A lone tyrosine is the only aromatic residue in a strongly acidic binding site on the target, a DUF3240 domain-containing protein from Fusobacteriales.

Target sequence: MYFMFLKIIDIDYKDDIFLALESVEIDKASYVEGNNLDSILRDEMPIFKGFFKTEEDKSKKVILITALVKEKKQIDDFINILKEADIDIENDDIIRVVAWKVDYIFDKIEKS

Starting minibinder, 81 residues: MDEYLEELKEYIEIAKEKNRFGLAYLAALVLVKRAKKEGEEELAKEVLELFVELAKENGFDPKAIYRFKREVRKILEEEPQ

Modelled complex:
């Protein structure tokens, strides 16, 4: 079992990402809205401070998603289905995904 | 709730407004999979057919439409039921 951490960098794709997650049966997920700190990290280049105009060129909002994923294949399938849907995650800054295998899980699955 | 076709039409309208056909692609795929899980194979085929018709109407890339049809056919034919 894997813990997946998914960042939606371009929140205009929120619904696309949620549909893609459902399509590969990643259904034990939660999300929060957050703020992007990447623009702050770029202040190290004073000559570029004036080049960032308004946040209209970059979203300050992100969505952070955590999920327990049964199989690594589901994460691979999630990435592939976005590509099959012509969502250009390779060239556009849309998502970032990391995952790792978990050593301990407490999760009771009770069905009503 | 066999109103999946209406839900698909709504997502297609949103995808048209946003100029992002991928949203409609993913919505249609989810609706096919939900219908299959419910044992509604004929509804899943109707979703596929409506999506293809509307995708062609909106001038979506024929190669992307072909990929969608291929993926859905695999899903429907791999279902043992």
């Amino acid at each position: 079992m894997y813990f997946m951490f998914l960042k939606i960098i371009d929140i205009d794709y929120k619904d696309d990402i949620f549909l893609a997650l459902e399509s590969v049966e990643i259904d034990k997920a939660s999300y929060v809205e957050g703020n992007n700190l990447d623009s702050i990290l770029r202040d190290e280049m004073p000559i570029f401070k004036g080049f960032f105009k308004t946040e209209e060129d970059k979203s300050k909002k992100v969505i952070l998603i955590t999920a327990l994923v049964k199989e690594k294949k589901q994460i691979d399938d999630f990435i592939n289905i976005l590509k099959e849907a012509d969502i250009d995650i390779e060239n556009d800054d849309i998502i970032r995904v990391v995952a790792w295998k978990v050593d301990y899980i407490f999760d009771k699955i009770e069905k009503s | 709730m066999d109103e999946y076709l209406e839900e698909l039409k709504e997502y297609i309208e949103i995808a048209k407004e946003k100029n992002r056909f991928g949203l409609a692609y993913l919505a249609a795929l989810v609706l096919v999979k939900r219908a299959k899980k419910e044992g509604e194979e004929e509804l899943a085929k109707e979703v596929l057919e409506l999506f293809v018709e509307l995708a062609k109407e909106n001038g979506f890339d024929p190669k992307a439409i072909y990929r969608f049809k291929r993926e859905v056919r695999k899903i429907l034919e791999e279902e043992p039921q």

All structures and outcomes here are computed, so each verdict rests on a prediction rather than an experiment.

In the starting design, binder helix 2 lays L26, L29 and V30 across a nonpolar patch formed by target L19, A20, I81 and A85, while lysines and arginines meet the surrounding carboxylates. Each candidate mutates the reference, the best binder so far, and is compared with it.

## Candidate 1

With Y11→H and L26→Q introduced, predicted affinity falls sharply. In the reference, Y11 rests on target L19, and L26 sits among target D16, L19, A20, I81 and A85. The candidate cannot be placed reliably. Burying a polar amide may be costly, though either mutation could be responsible.

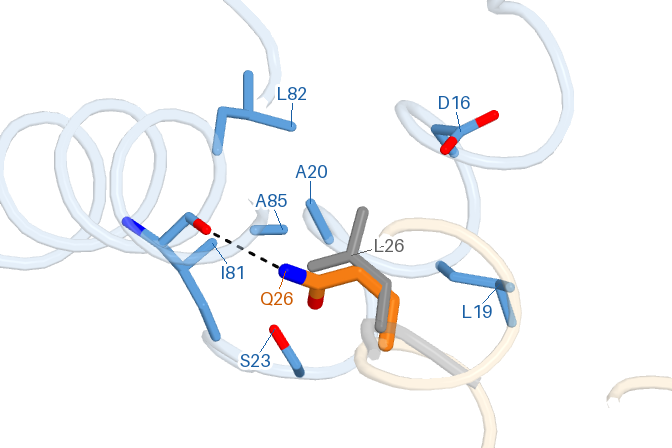
L26→Q near target L19, A20, I81 and A85, with the old side chain gray, the new one orange and target residues blue. Only one of the repeated predictions is pictured each time, with dashes for its possible hydrogen bonds; only those that persist from model to model count as bonds in the text.

## Candidate 2

The computed verdict on K9→L and Y25→F is essentially unchanged binding. Position 9 has no stable target contact either way, and F25 lies against target E84 and A85 as tyrosine does, suggesting that the hydroxyl is dispensable. Neither mutation is kept.

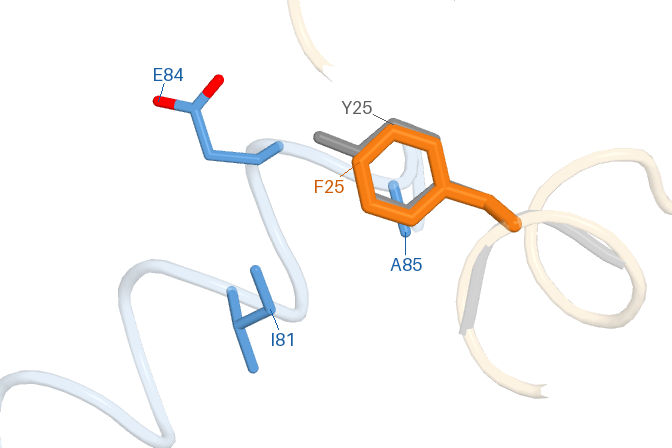
Y25→F beside target I81, E84 and A85.

## Candidate 3

As long as it carries F60→N and R67→K, the binder is expected to trail the reference badly. Neither residue at 60 steadily engages the target. R67 hydrogen-bonds to the target E84 backbone and forms salt bridges with target E84 and D86, whereas K67 merely leans on E84. Lysine may lack the reach and branched head this requires.

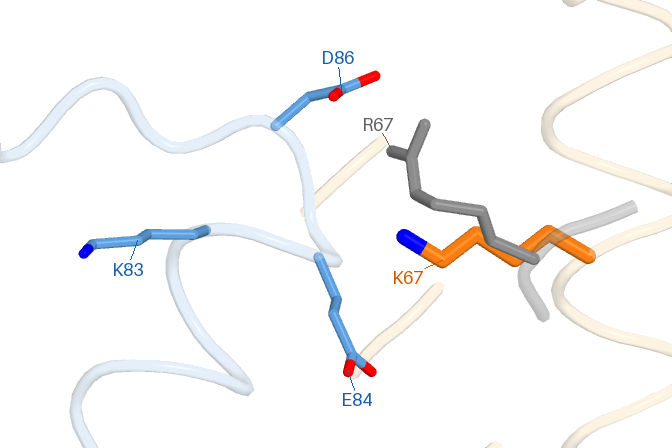
R67→K beside target K83, E84 and D86.

## Candidate 4

The L26→K and K33→P changes seem to hurt predicted binding severely, leaving no dependable pose. Lysine would put a charge in the nonpolar patch that L26 covers. Proline may distort helix 2 where K33 hydrogen-bonds to the target S23 backbone.

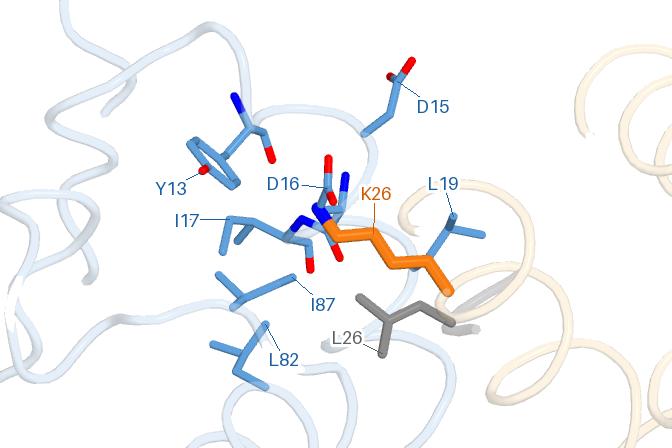
L26→K, overlaid on the reference pose, near target D16, L19 and I87.

## Candidate 5

Together, L29→Y, R34→S and F60→M appear detrimental to modelled binding. Y29 retains the contact with target I81 and adds target S23, while position 60 stays unengaged. Serine loses the salt bridge between R34 and target E22, a plausible source of the decline.

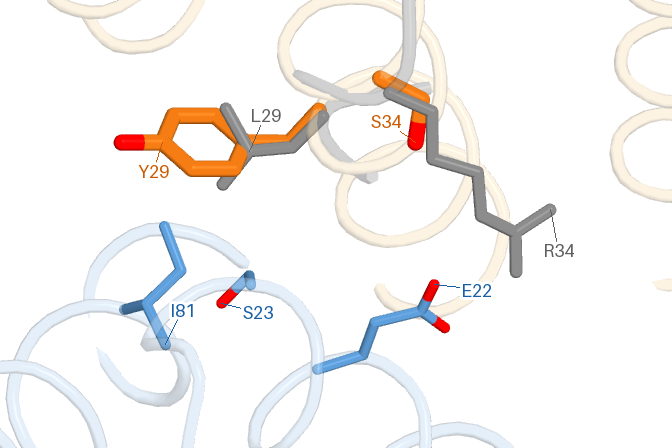
L29→Y and R34→S with target E22, S23 and I81.

## Candidate 6

With K18→L and R67→L introduced, predicted affinity drops steeply. L18 gives up the salt bridge to target D12, and L67 touches target E84 without arginine's hydrogen bond or salt bridges. Removing these positive charges probably leaves acidic edges of the site poorly matched.

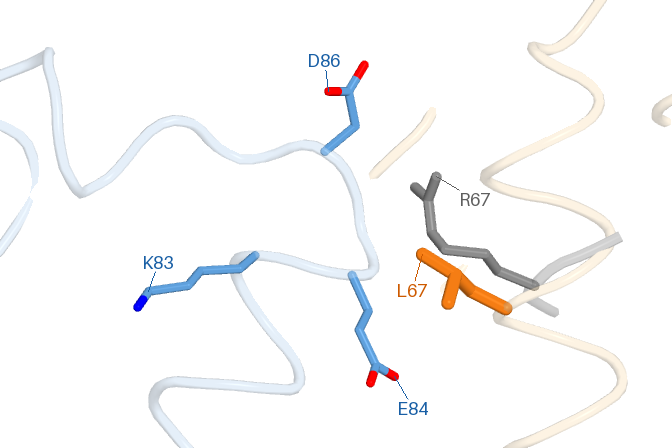
R67→L beside target K83, E84 and D86.

## Candidate 7

The computed verdict on K18→E, R20→K and R67→H is greatly reduced binding. E18 loses the pairing with target D12. K20 preserves the hydrogen bond to target D12 and the salt bridge to target D16, but not the D12 salt bridge or the packing against target D12 and Y13. H67 only grazes target E84, so losses at both ends may contribute.

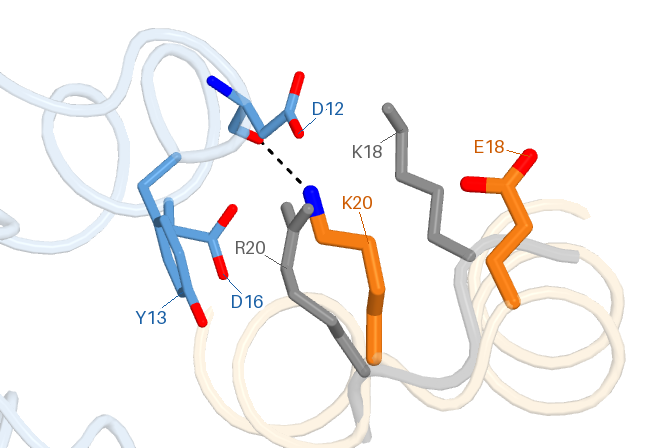
R20→K and K18→E with target D12, Y13 and D16.

## Candidate 8

Provided K33→L, Y66→K and E71→K are included, the binder is predicted to outbind the reference. L33 stays against target S23 without the former hydrogen bond, and position 66 has no steady partner before or after. Where E71 sits near the like-charged target E84, K71 forms a salt bridge and also contacts target I81. Turning repulsion into attraction is a likely benefit, although it is not tested alone. All three mutations enter the reference.

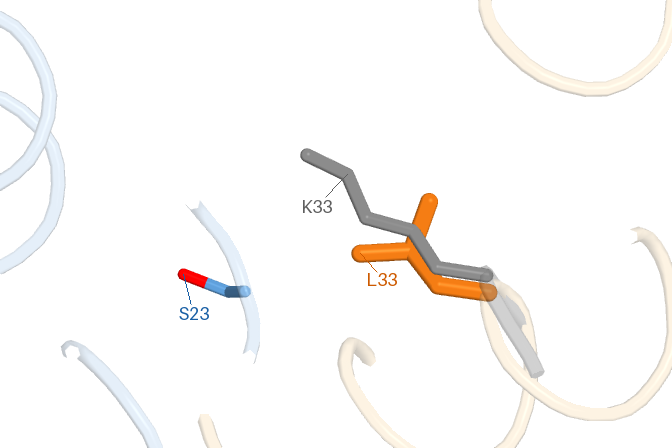
K33→L beside target S23.

## Candidate 9

The R20→E and A64→L changes seem to help predicted binding. A64 scarcely reaches target D86, whereas L64 nestles against target A85 and D86. E20 still touches target Y13 but exchanges a salt bridge with target D16 for a like-charge approach, and binder K18 takes over the hydrogen bond to the target D12 backbone. Added packing may outweigh the repulsion, but the effects cannot be separated. Both mutations are carried forward.

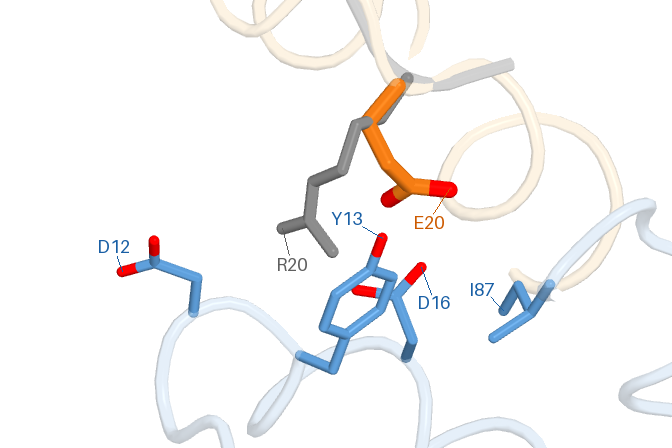
R20→E near target D12, Y13, D16 and I87.

## Candidate 10

The combination of L26→M, V30→L and R67→Q appears highly detrimental to modelled binding, and no reliable arrangement emerges. Reshaping L26 and V30, which both contact target L19, may spoil a close fit. Glutamine also lacks the charge that pairs R67 with target D86.

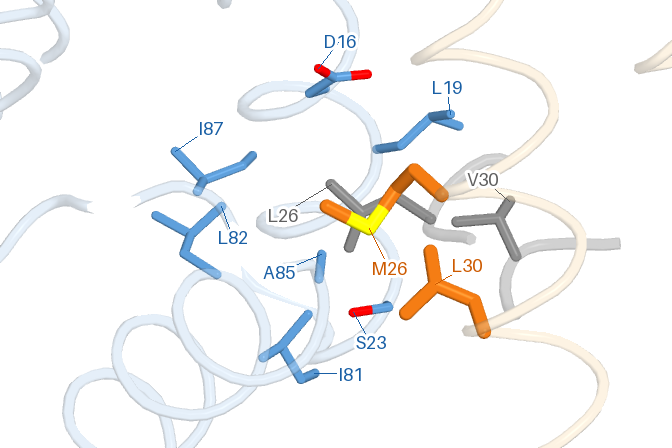
L26→M and V30→L near target L19, S23, I81 and A85.

## Candidate 11

With E20→Q, L29→I and R67→Y introduced, computed affinity falls far below the reference. Packing dwindles to glancing contact for Q20 at target Y13, and for I29 at target S23 and I81. Y67 lies on target E84 without the backbone hydrogen bond or the bridge to target D86. Neutralizing position 20 apparently cannot compensate.

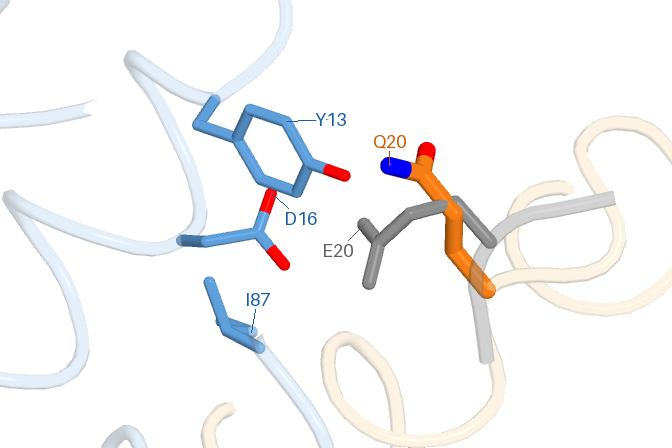
E20→Q near target Y13, D16 and I87.

## Candidate 12

The predicted verdict on E20→L and R67→Q is much weaker binding. Position 20 leaves target Y13, and position 67 releases target E84 and D86. Binder K18 also loses its hydrogen bond and L64 its contact with target A85, suggesting a wider loosening.

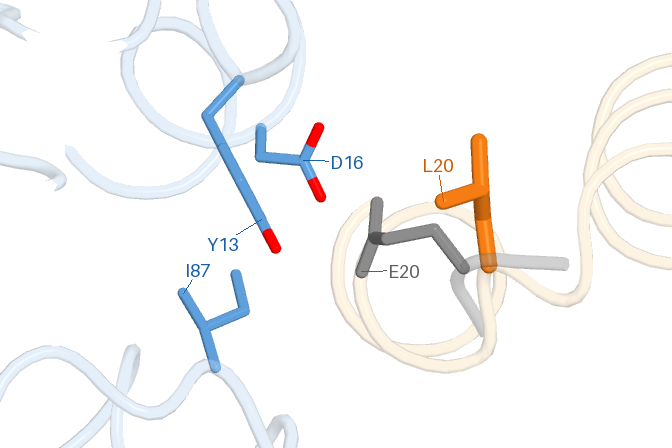
E20→L near target Y13, D16 and I87.

## Candidate 13

As long as E20→Y and V30→R are present, the binder is expected to fall well short of the reference. Its placement is uncertain, so the fate of the contact between position 20 and target Y13 is unknown. A long, charged arginine may not fit where compact V30 meets target L19, E22 and S23.

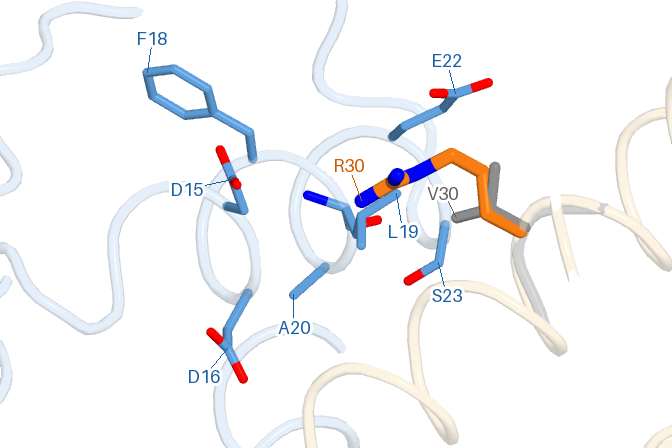
V30→R, overlaid on the reference pose, near target L19, E22 and S23.

## Candidate 14

The L26→M, R34→L and K37→E changes seem to hurt greatly in the prediction, which yields no trustworthy pose. In the reference, R34 and K37 pair with target E22 and E25. Removing one charge and reversing the other probably undermines that edge, while methionine may fit the central patch less well.

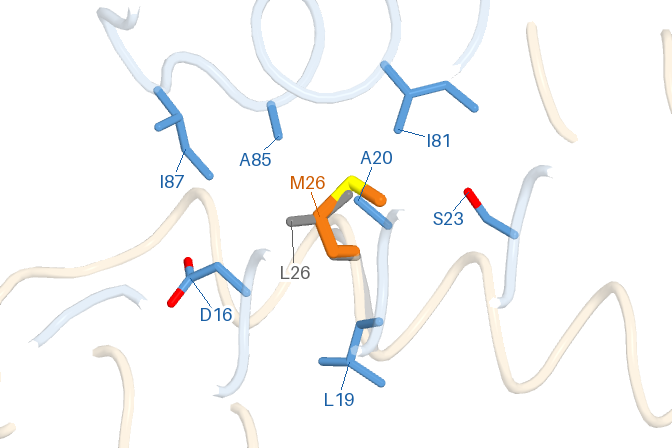
L26→M, overlaid on the reference pose, near target L19, A20 and A85.

## Candidate 15

Together, L29→M and L64→Q appear strongly detrimental to computed binding. M29 loses target S23 and only brushes target I81. Q64 trades packing against target A85 and D86 for a hydrogen bond to the latter, which seems insufficient to offset the lost contacts.

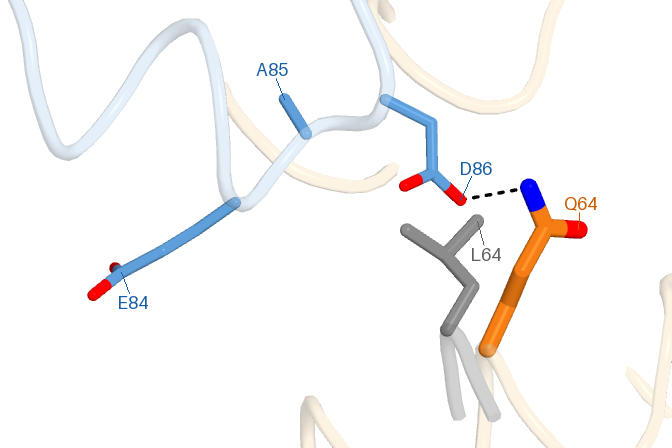
L64→Q beside target E84, A85 and D86.

## Candidate 16

With G22→V and L26→F introduced, predicted affinity plunges and the binding geometry is unresolved. G22 lightly touches target D16, A85 and I87, one helical turn from where L26 covers the nonpolar patch. Enlarging both may push helix 2 off the surface.

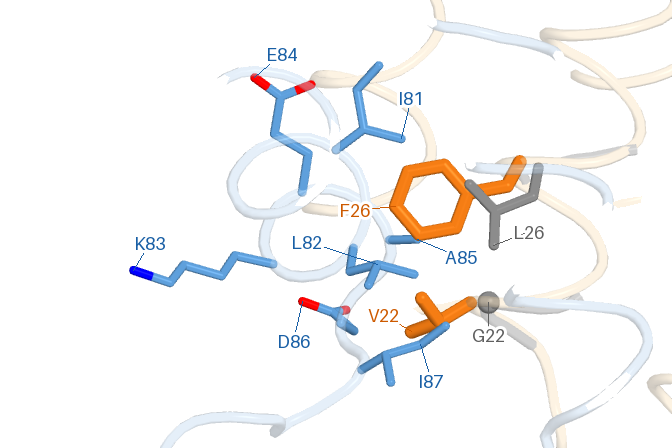
L26→F and G22→V, overlaid on the reference pose, near target I81, A85 and I87.

## Candidate 17

The computed verdict on K18→H, R34→M and L64→I is sharply reduced binding. Without a reliable pose, explanations are tentative. Methionine cannot keep the salt bridge to target E22, histidine may miss the target D12 backbone, and branching closer to the main chain may alter packing at target A85 and D86.

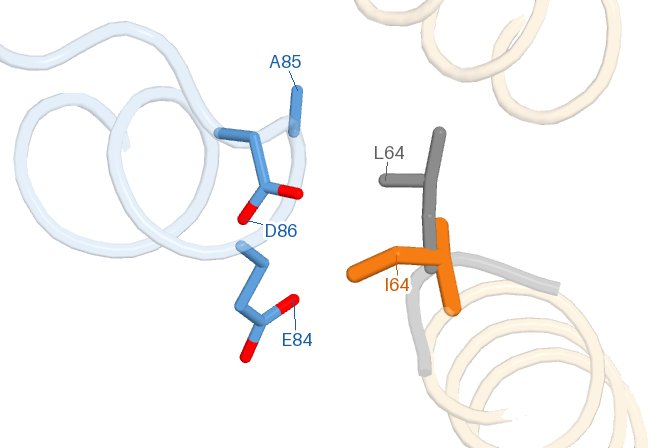
L64→I beside target E84, A85 and D86.

## Candidate 18

When it carries L23→R, L26→W and V30→L, the binder is predicted to underperform the reference by a wide margin, with no well-defined placement. In the reference, L23 lies against target D15 and D16, while L26 and V30 share target L19. Larger side chains along this face probably overcrowd it.

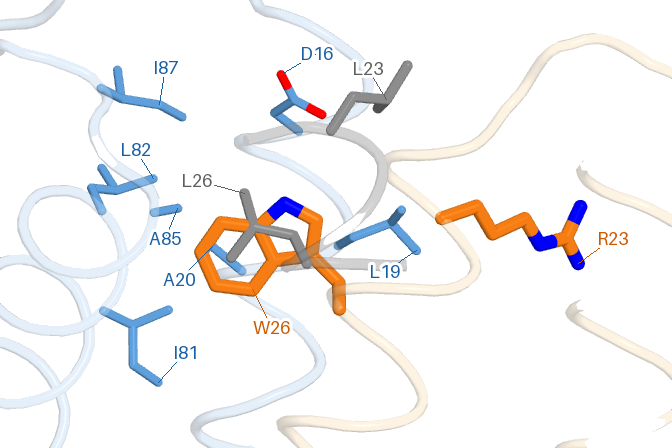
L26→W and L23→R near target D16, L19, A20 and A85.

## Resulting design

Candidate 9 is the best overall, carrying R20→E, K33→L, A64→L, Y66→K and E71→K. It is predicted to bind better than the starting design, through a confidently modelled interface.

Final sequence: MDEYLEELKEYIEIAKEKNEFGLAYLAALVLVLRAKKEGEEELAKEVLELFVELAKENGFDPKLIKRFKRKVRKILEEEPQ

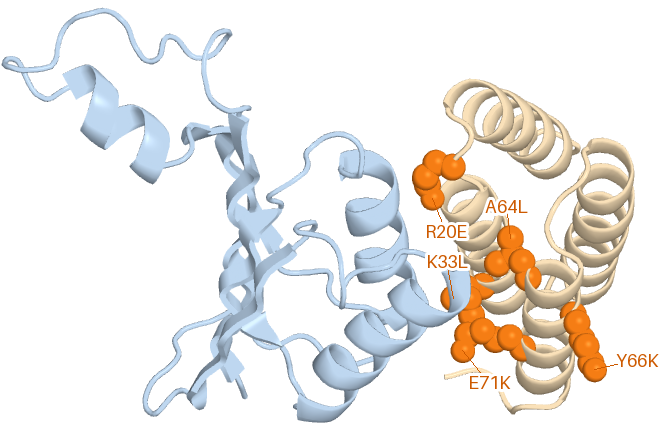
The final complex, with the target pale blue, the binder pale orange and side chains that differ from the start as orange spheres.

## What the target wants

The predictions favor a closely fitted aliphatic face on binder helix 2, comprising L23, L26, L29 and V30, extended by L33 at target S23 and by L64 at target A85 and D86. Position 25 accepts tyrosine or phenylalanine.

Around that core, they favor positive side chains facing target acids: R34 at E22, K37 at E25, K71 at E84, and R67 at D86 and the E84 backbone. Binder K18 supplies a hydrogen bond to target D12. Position 20 need not be positive, since glutamate is accommodated alongside L64.

They argue against added bulk or polarity in the core, stripping charge from positions 18, 34 and 37, and especially replacing L26 or R67, for which every variant fares far worse. Because all mutations come in groups, these preferences for individual positions remain inferences.